# Fitting a nanobody to a charged and hydrophobic helical surface

This site poses two chemical problems at once. Its helices expose hydrophobic side chains that a partner can bury, but beside them stand arginines and lysines, which need water or an opposite charge nearby. The target is a J domain-containing protein from Salix, possibly a single domain of it, and the binder is a 118-residue nanobody. None of these designs has been made or tested; all structures and outcomes are computed.

Target sequence: MLGVAEEQFLGKRFRAAYDTAMVAKTLDPFFGDGCIEKHLAVYRVHTSSLSKNSLTGDTDWHCVLGIKDRRAARREIILRFCRNLKLVHPDYNPSSAARGAYELISNALMALIEISVM

Starting nanobody: QVQLVQSGGGLVQAGGSLRLSCAASVRISSFINMGWYRQAPGKQRELVADITEDDDTDYADSGKGRFTISRDNAKNTVYLQMNRLKPEDTAVYYCHALAIGRGLIEAWGQGTQVTVSS

Computed backbone of the complex, before any changes:
Amino acid sequence: MLGVAEEQFLGKRFRAAYDTAMVAKTLDPFFGDGCIEKHLAVYRVHTSSLSKNSLTGDTDWHCVLGIKDRRAARREIILRFCRNLKLVHPDYNPSSAARGAYELISNALMALIEISVM
Amino acid sequence: QVQLVQSGGGLVQAGGSLRLSCAASVRISSFINMGWYRQAPGKQRELVADITEDDDTDYADSGKGRFTISRDNAKNTVYLQMNRLKPEDTAVYYCHALAIGRGLIEAWGQGTQVTVSS
């Protein structure tokens, strides 16, 4: 149930919130007119934000955007950002995690577009 | 400030066509993404189509095959061509743009009503 997932998120248990939302999807795949996918996206972003880049010690911004190839070009970074934005934007995502997820993917975009600056 | 000024829209019979325009106060080549969203009464705002700086397009299923997004950098304008309109397409349509400045800049147009009569 998405109410349980939201409580898990508020308790900082991001992976648990994701797993609970996946169970809810299995039990009622038509619930909320795409609401479950929106919850999954914000919980995934928060879970991914816990990963660290081993070279810099900073947040793994590629992971936040779901980019596997760390040499991904500007075009791919923008495409992945836009795909995430459509699900996480707080104007139309009802989850309490939406604002934080929006900030995380925005920070990821800014960091990765400016990666050439030393 | 980025301003988006919309034109087009209005009343059209089912099966008809309209072209929506959105002119920007800055060069549209500086946007990483532009697009169109719509909102029908009692519904959440939803994506219709967007286009990236590299002309990668994405369309919502509801308009796929009938709607075409395009841009004209010389006219500083993004367009939505809507063909074979249905009463279900009745909504307020909003232009949207994303740019990178000192941070992520998001801008919305004022909205234009599209009404499709049966």

Numbering runs sequentially along each chain, without an antibody scheme. Of the three binding loops, CDR2 supplies the acids: D50 and D58 form salt bridges with target K86, E53 with target R74, and D56 with target R75. In CDR1, I32 and N33 rest against target I78 and C82. In CDR3, L98, I100 and L104 cover target L85, M110, I113 and F81, while E106 hydrogen-bonds to target H89.

Each trial edits the reference, meaning the best design so far. Edits carry forward only when the variant becomes the new reference.

## Trial 1: D54E and D56E

Once D54E and D56E are made, the predicted interaction with the target weakens. Both CDR2 acids grow by a methylene, and both glutamates pair with target R75. However, position 56 leaves target L79, and binder E53 leaves target I78. The added charge pairing apparently does not repay the lost packing.

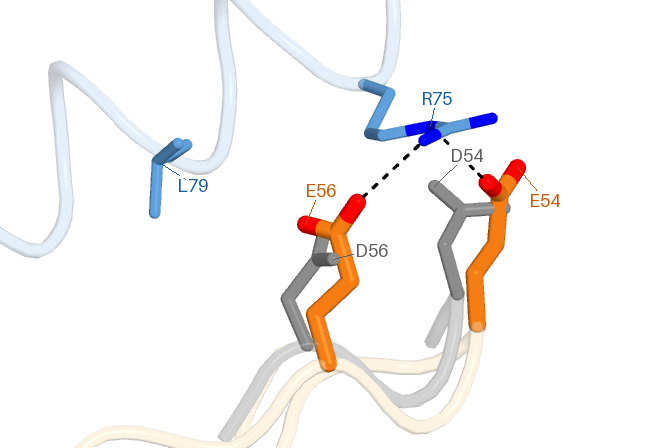
D54E and D56E beside target R75 and L79, with old side chains gray, new ones orange and target residues blue. Dashes in these pictures mark polar contacts in a single prediction; the description keeps to bonds found in a majority of the models.

## Trial 2: F31L and I100V

When F31L and I100V are introduced, predicted binding improves, and this variant becomes the reference. Position 31 in CDR1 has no steady target contact before or after. In CDR3, the smaller V100 keeps target M110 but lets go of I113. These contacts do not explain the gain, and neither edit can be credited alone.

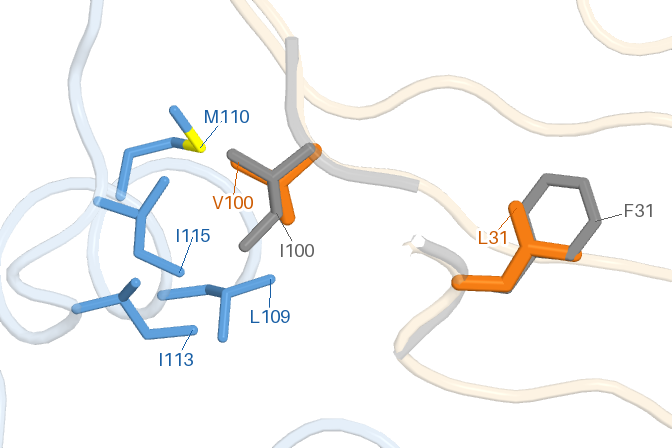
F31L and I100V, shown with target L109, M110, I113 and I115.

## Trial 3: I32F and D58G

The pair I32F and D58G is predicted to underperform the reference by a wide margin. No reliable bound arrangement emerges, so only the old contacts offer clues. A bulky ring replaces the CDR1 isoleucine lying against target I78, and glycine removes the acid paired with target K86. Either could be responsible.

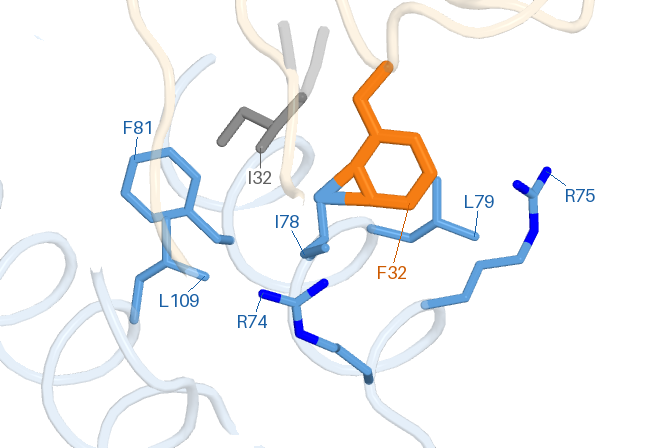
I32F, with target residues including I78, F81 and L109.

## Trial 4: D56V and L104G

Against the target, the D56V and L104G variant is expected to perform far worse than the reference, and its placement is uncertain. Valine cannot replace the salt bridge from D56 to target R75. Glycine strips away the CDR3 side chain that covers target F81, Y102 and S106. Losing charge pairing and packing together probably leaves too little support.

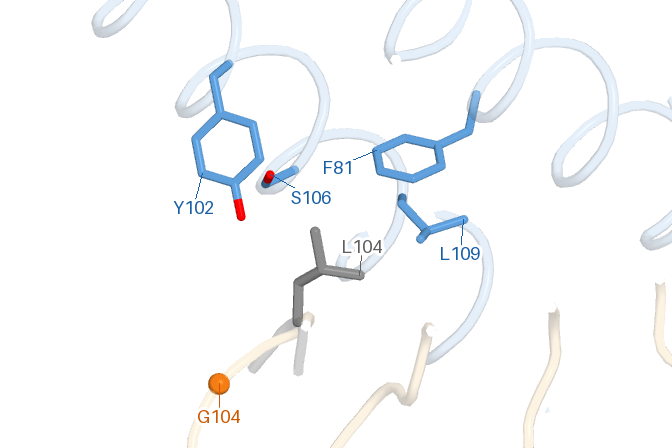
L104G, with target F81, Y102, S106 and L109.

## Trial 5: D54G and G101A

The computed effect of D54G and G101A is better target engagement, so both edits enter the reference. Where D54 leans against target R75, G54 makes a backbone hydrogen bond to it, and neighbouring E53 gains packing against target R74. Glycine may let CDR2 turn more comfortably. Position 101 in CDR3 has no persistent contact either way, though alanine could contribute through loop shape.

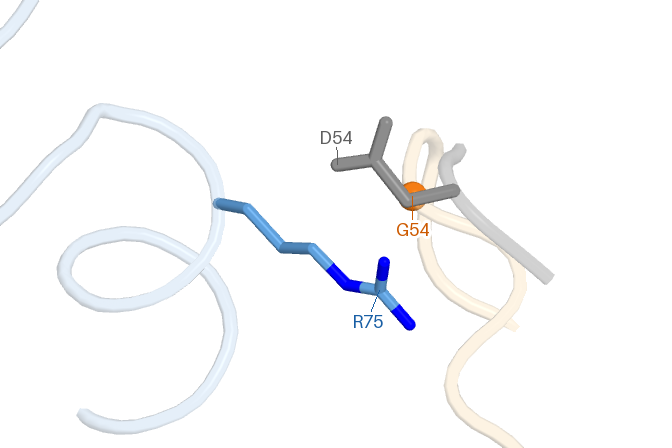
D54G beside target R75.

## Trial 6: R27Y and L104Y

With R27Y and L104Y in place, the modelled interaction is weaker. Position 27 in CDR1 stays off the target. Y104 keeps the leucine's partners and adds target L109 and M110, while binder I32, V100 and A101 also gain contacts. Yet G54 loses its hydrogen bond to target R75, suggesting that accommodating a larger residue in CDR3 can disturb CDR2.

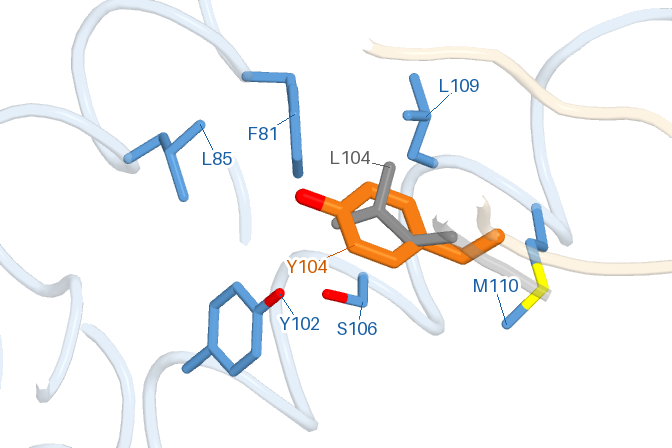
L104Y among target F81, Y102, S106, L109 and M110.

## Trial 7: I32V and G103A

When I32V and G103A are introduced, predicted binding holds steady, and the reference stays unchanged. V32 retains target I78 but no longer reaches F81. Position 103 in CDR3 only grazes target M110 as either residue. A slightly smaller branched side chain thus seems acceptable at 32.

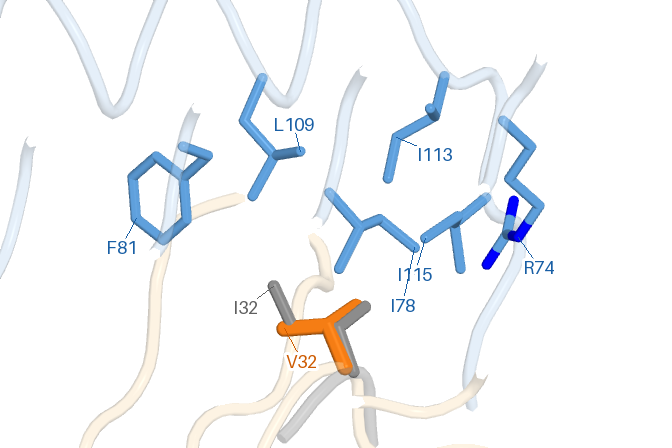
I32V, with target residues including I78 and F81.

## Trial 8: L104W and E106L

Together, L104W and E106L fall far below the reference in predicted binding, with no dependable model of the complex. Tryptophan may be too large for the leucine's place against target F81, Y102 and S106. At the CDR3 base, leucine cannot make the side-chain hydrogen bonds that E106 offers target H89 and Y102.

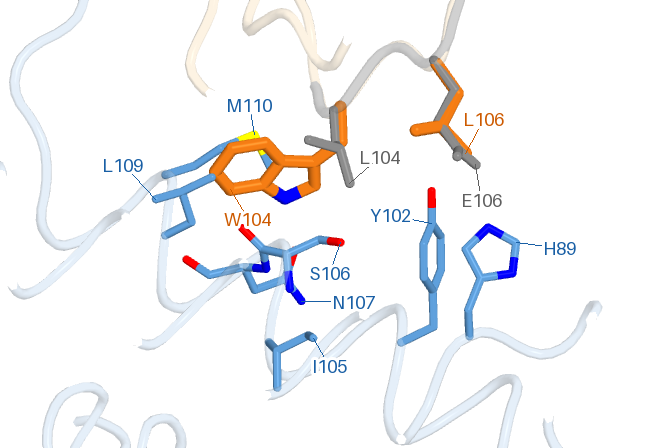
L104W and E106L laid onto the earlier design's pose, with target residues including H89, Y102 and S106.

## Trial 9: A101G and R102S

The A101G and R102S variant is predicted to perform worse than the reference. The restored G101 now brushes target M110, as binder position 102 does before and after. Such faint contacts do not account for the decline. Greater CDR3 flexibility is one possibility, but the loss of arginine cannot be separated from it.

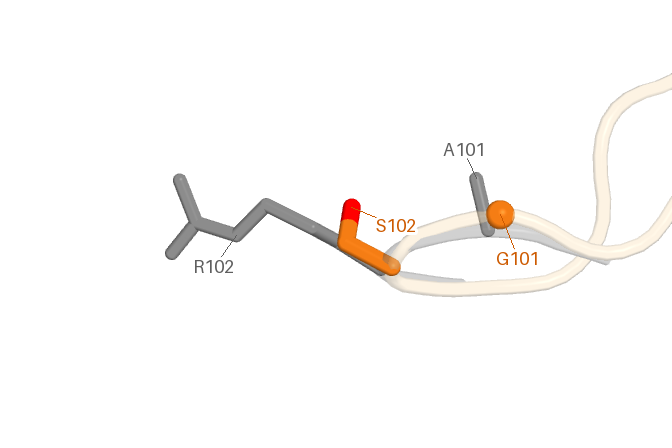
A101G and R102S, with no target residue close enough to draw.

## Trial 10: I32D and E53K

The effect of I32D and E53K is a large drop in predicted engagement, and the binder cannot be placed with confidence. Aspartate brings charge to a position that lies against hydrophobic target I78 and F81. Lysine puts a positive charge where E53 pairs with target R74. Both are plausible chemical mismatches.

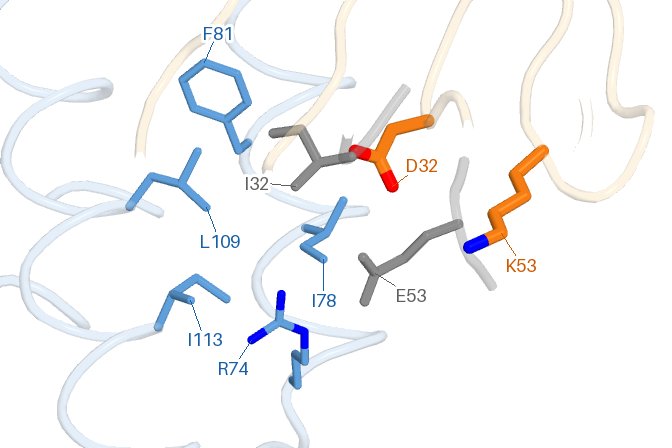
I32D and E53K, with target residues including R74, I78 and F81.

## Trial 11: S29F and D56S

Once S29F and D56S are made, the predicted interaction is undermined. Position 29 in CDR1 remains without a steady partner. S56 gives up the salt bridge to target R75 and only skims L79. Binder S30 gains a hydrogen bond to target R74, but G54, L104 and E106 all lose contacts. Alongside the glutamate and valine variants, this suggests that both length and charge matter at 56.

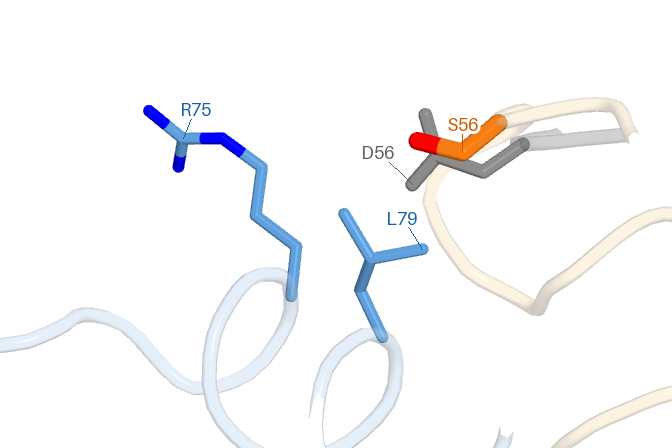
D56S beside target R75 and L79.

## Trial 12: T52I and E53M

When T52I and E53M enter CDR2, predicted binding declines sharply. Position 52 moves from target I78 to L79 and C82. M53 still touches target I78 but cannot form the salt bridge to R74. Binder G54 also loses its hydrogen bond, and L104 some packing. Hydrophobic bulk seems a poor substitute for polar groups here.

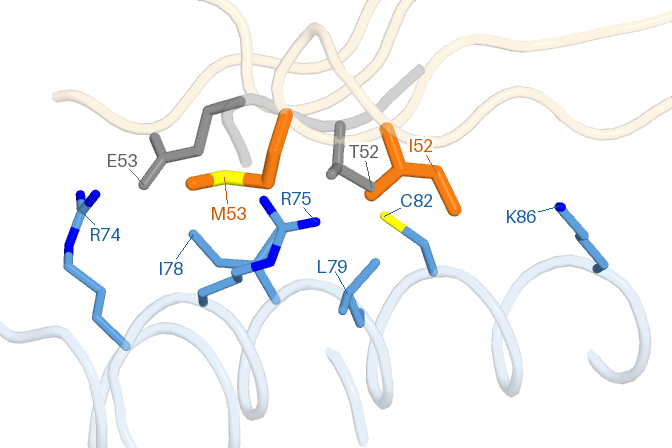
T52I and E53M, with target residues including R74, I78, L79 and C82.

## Trial 13: G103S and L104E

The combination of G103S and L104E is computed to underperform the reference severely. Neither new residue holds a target contact, so position 104 abandons target F81, Y102 and S106. Nearby packing rearranges, and G54 loses its bond to target R75. The cost of burying a carboxylate against an aromatic patch is a likely contributor.

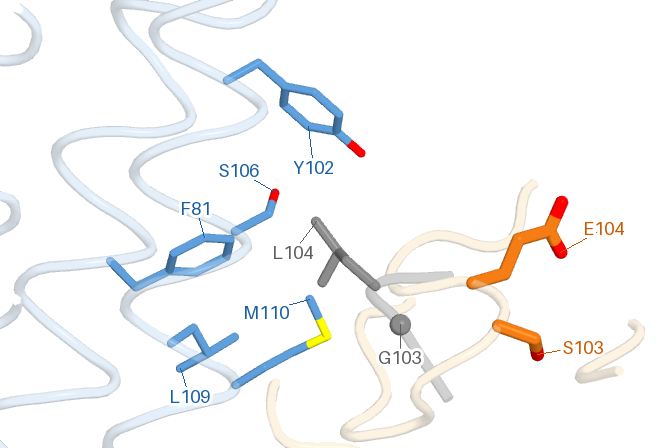
G103S and L104E, with target F81, Y102, S106, L109 and M110.

## Trial 14: N33F and D58G

Against the target, the N33F and D58G variant is predicted to fare far worse than the reference. F33 extends beyond target C82 to I78 and L79, while G58 loses the salt bridge to target K86. The binder shifts: D50 gains a pairing with target R75, but I32 leaves target I78 and F81, and framework Y37 leaves target Y92. Both variants carrying D58G do very poorly, though each also adds a CDR1 phenylalanine.

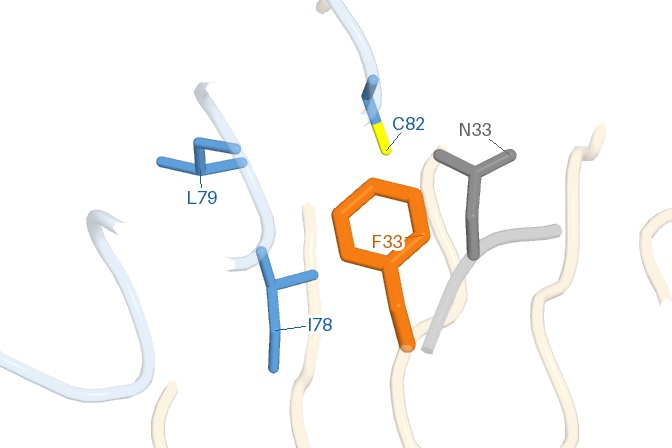
N33F beside target I78, L79 and C82.

## Trial 15: L98N and R102T

Modelled engagement is reduced by L98N and R102T. Polar N98 only skims target F81 and L85, where leucine sits against L85, and binder position 102 remains marginal. Elsewhere, the losses include the salt bridge from D50 to target K86. Position 98 may need a nonpolar side chain to seat CDR3.

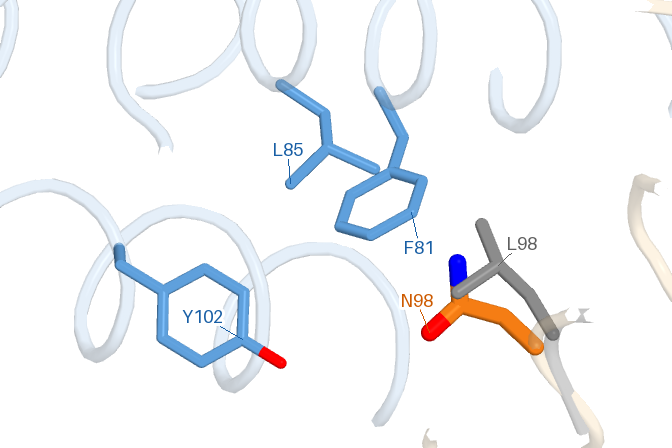
L98N beside target F81, L85 and Y102.

## Trial 16: D55G and G103R

Once D55G and G103R are made, the predicted interaction strengthens, giving a new reference. G55 in CDR2 lightly touches target R75, where D55 has no steady contact, and R103 grazes target M110 just as glycine does. Binder V100 gains target I113, while E53 loses packing on target R74, L104 leaves target S106, and E106 its bond to target Y102. This exchange does not clearly explain the gain; loop shape or overall charge may matter.

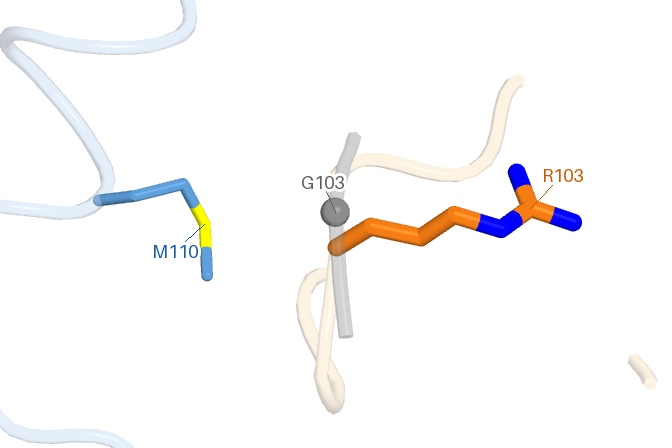
G103R beside target M110.

## Trial 17: I28K and I32F

When I28K and I32F are introduced into CDR1, predicted binding declines. K28 loses the isoleucine's contact with target V117. F32 keeps target I78 and F81 and adds C82 and L109. Touching more residues need not mean fitting better, although the lysine could also be at fault.

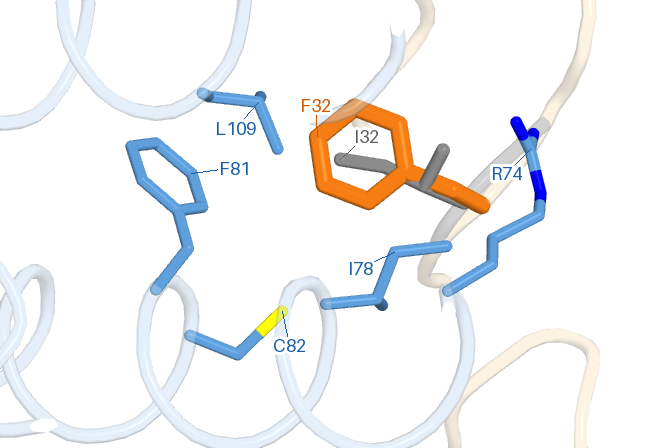
I32F among target R74, I78, F81, C82 and L109.

## Trial 18: I28V and T57I

The pair I28V and T57I roughly matches the reference in predicted binding and is not carried forward. V28 loses target V117, and position 57 in CDR2 stays out of contact. The V117 contact therefore looks dispensable, and its loss alone is unlikely to explain trial 17.

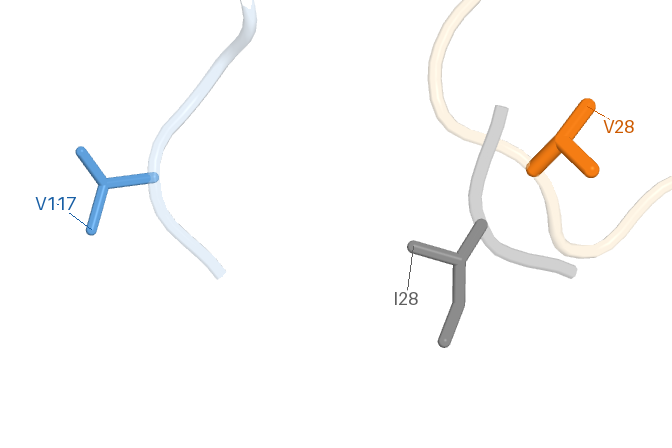
I28V beside target V117.

## Trial 19: V100E and E106H

The V100E and E106H variant is expected to perform far worse than the reference. E100 loses target I115 and holds a charge against nonpolar M110 and I113, which is probably costly. H106 hydrogen-bonds to target Y102 in place of H89. Despite some new contacts elsewhere, binder I32 and L98 lose their hydrophobic partners.

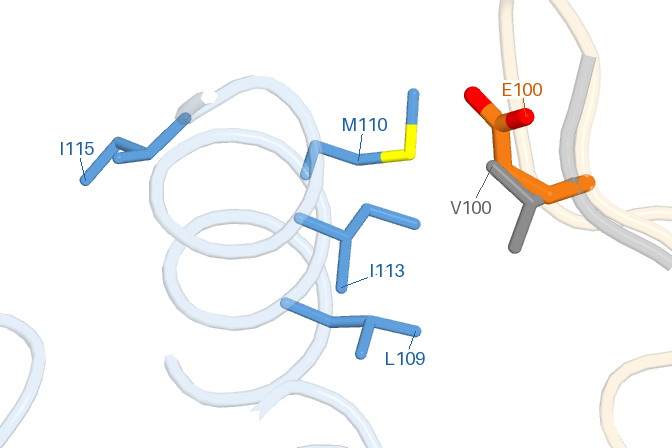
V100E among target L109, M110, I113 and I115.

## What the target asks of a binder

The best design is the reference from trial 16, carrying F31L, D54G, D55G, I100V, G101A and G103R. It is predicted to bind far better than the starting nanobody, with a confidently modelled interface.

Final nanobody: QVQLVQSGGGLVQAGGSLRLSCAASVRISSLINMGWYRQAPGKQRELVADITEGGDTDYADSGKGRFTISRDNAKNTVYLQMNRLKPEDTAVYYCHALAVARRLIEAWGQGTQVTVSS

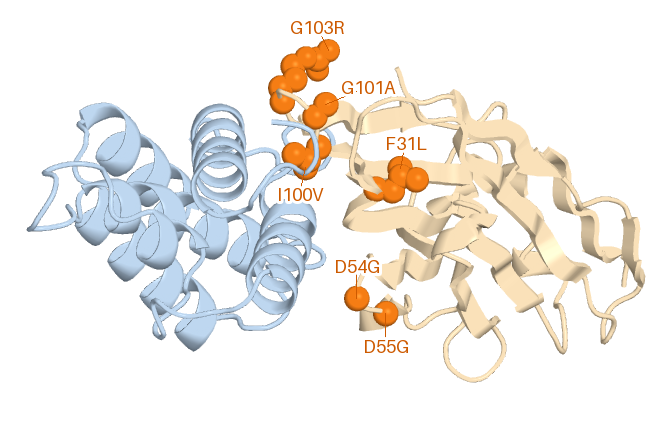
The whole final complex, with the target pale blue, the binder pale orange and side chains that differ from the start as orange spheres.

Because every trial pairs its edits, preferences at single positions remain inferences. Along the target's basic edge, the predictions favor keeping binder acids: D50 and D58 for target K86, E53 for target R74, and the short D56 for target R75. Acids are not needed throughout CDR2, since glycines at 54 and 55 accompany improvements.

Across the hydrophobic surface, they favor moderate aliphatic side chains: isoleucine or valine at 32 against target I78, L98 against target L85, V100 against target M110, I113 and I115, and L104 against target F81 and Y102. Around these, the best design keeps N33 on target C82, T52 on target I78 and E106 bonded to target H89, with framework Y37 and L47 on target Y92 and K86.

The predictions disfavor removing the paired acids, putting charged or polar groups at the hydrophobic positions, and installing aromatic rings at 32, 33 or 104, even when these add contacts. They favor preserving this core while adjusting the loop residues around it.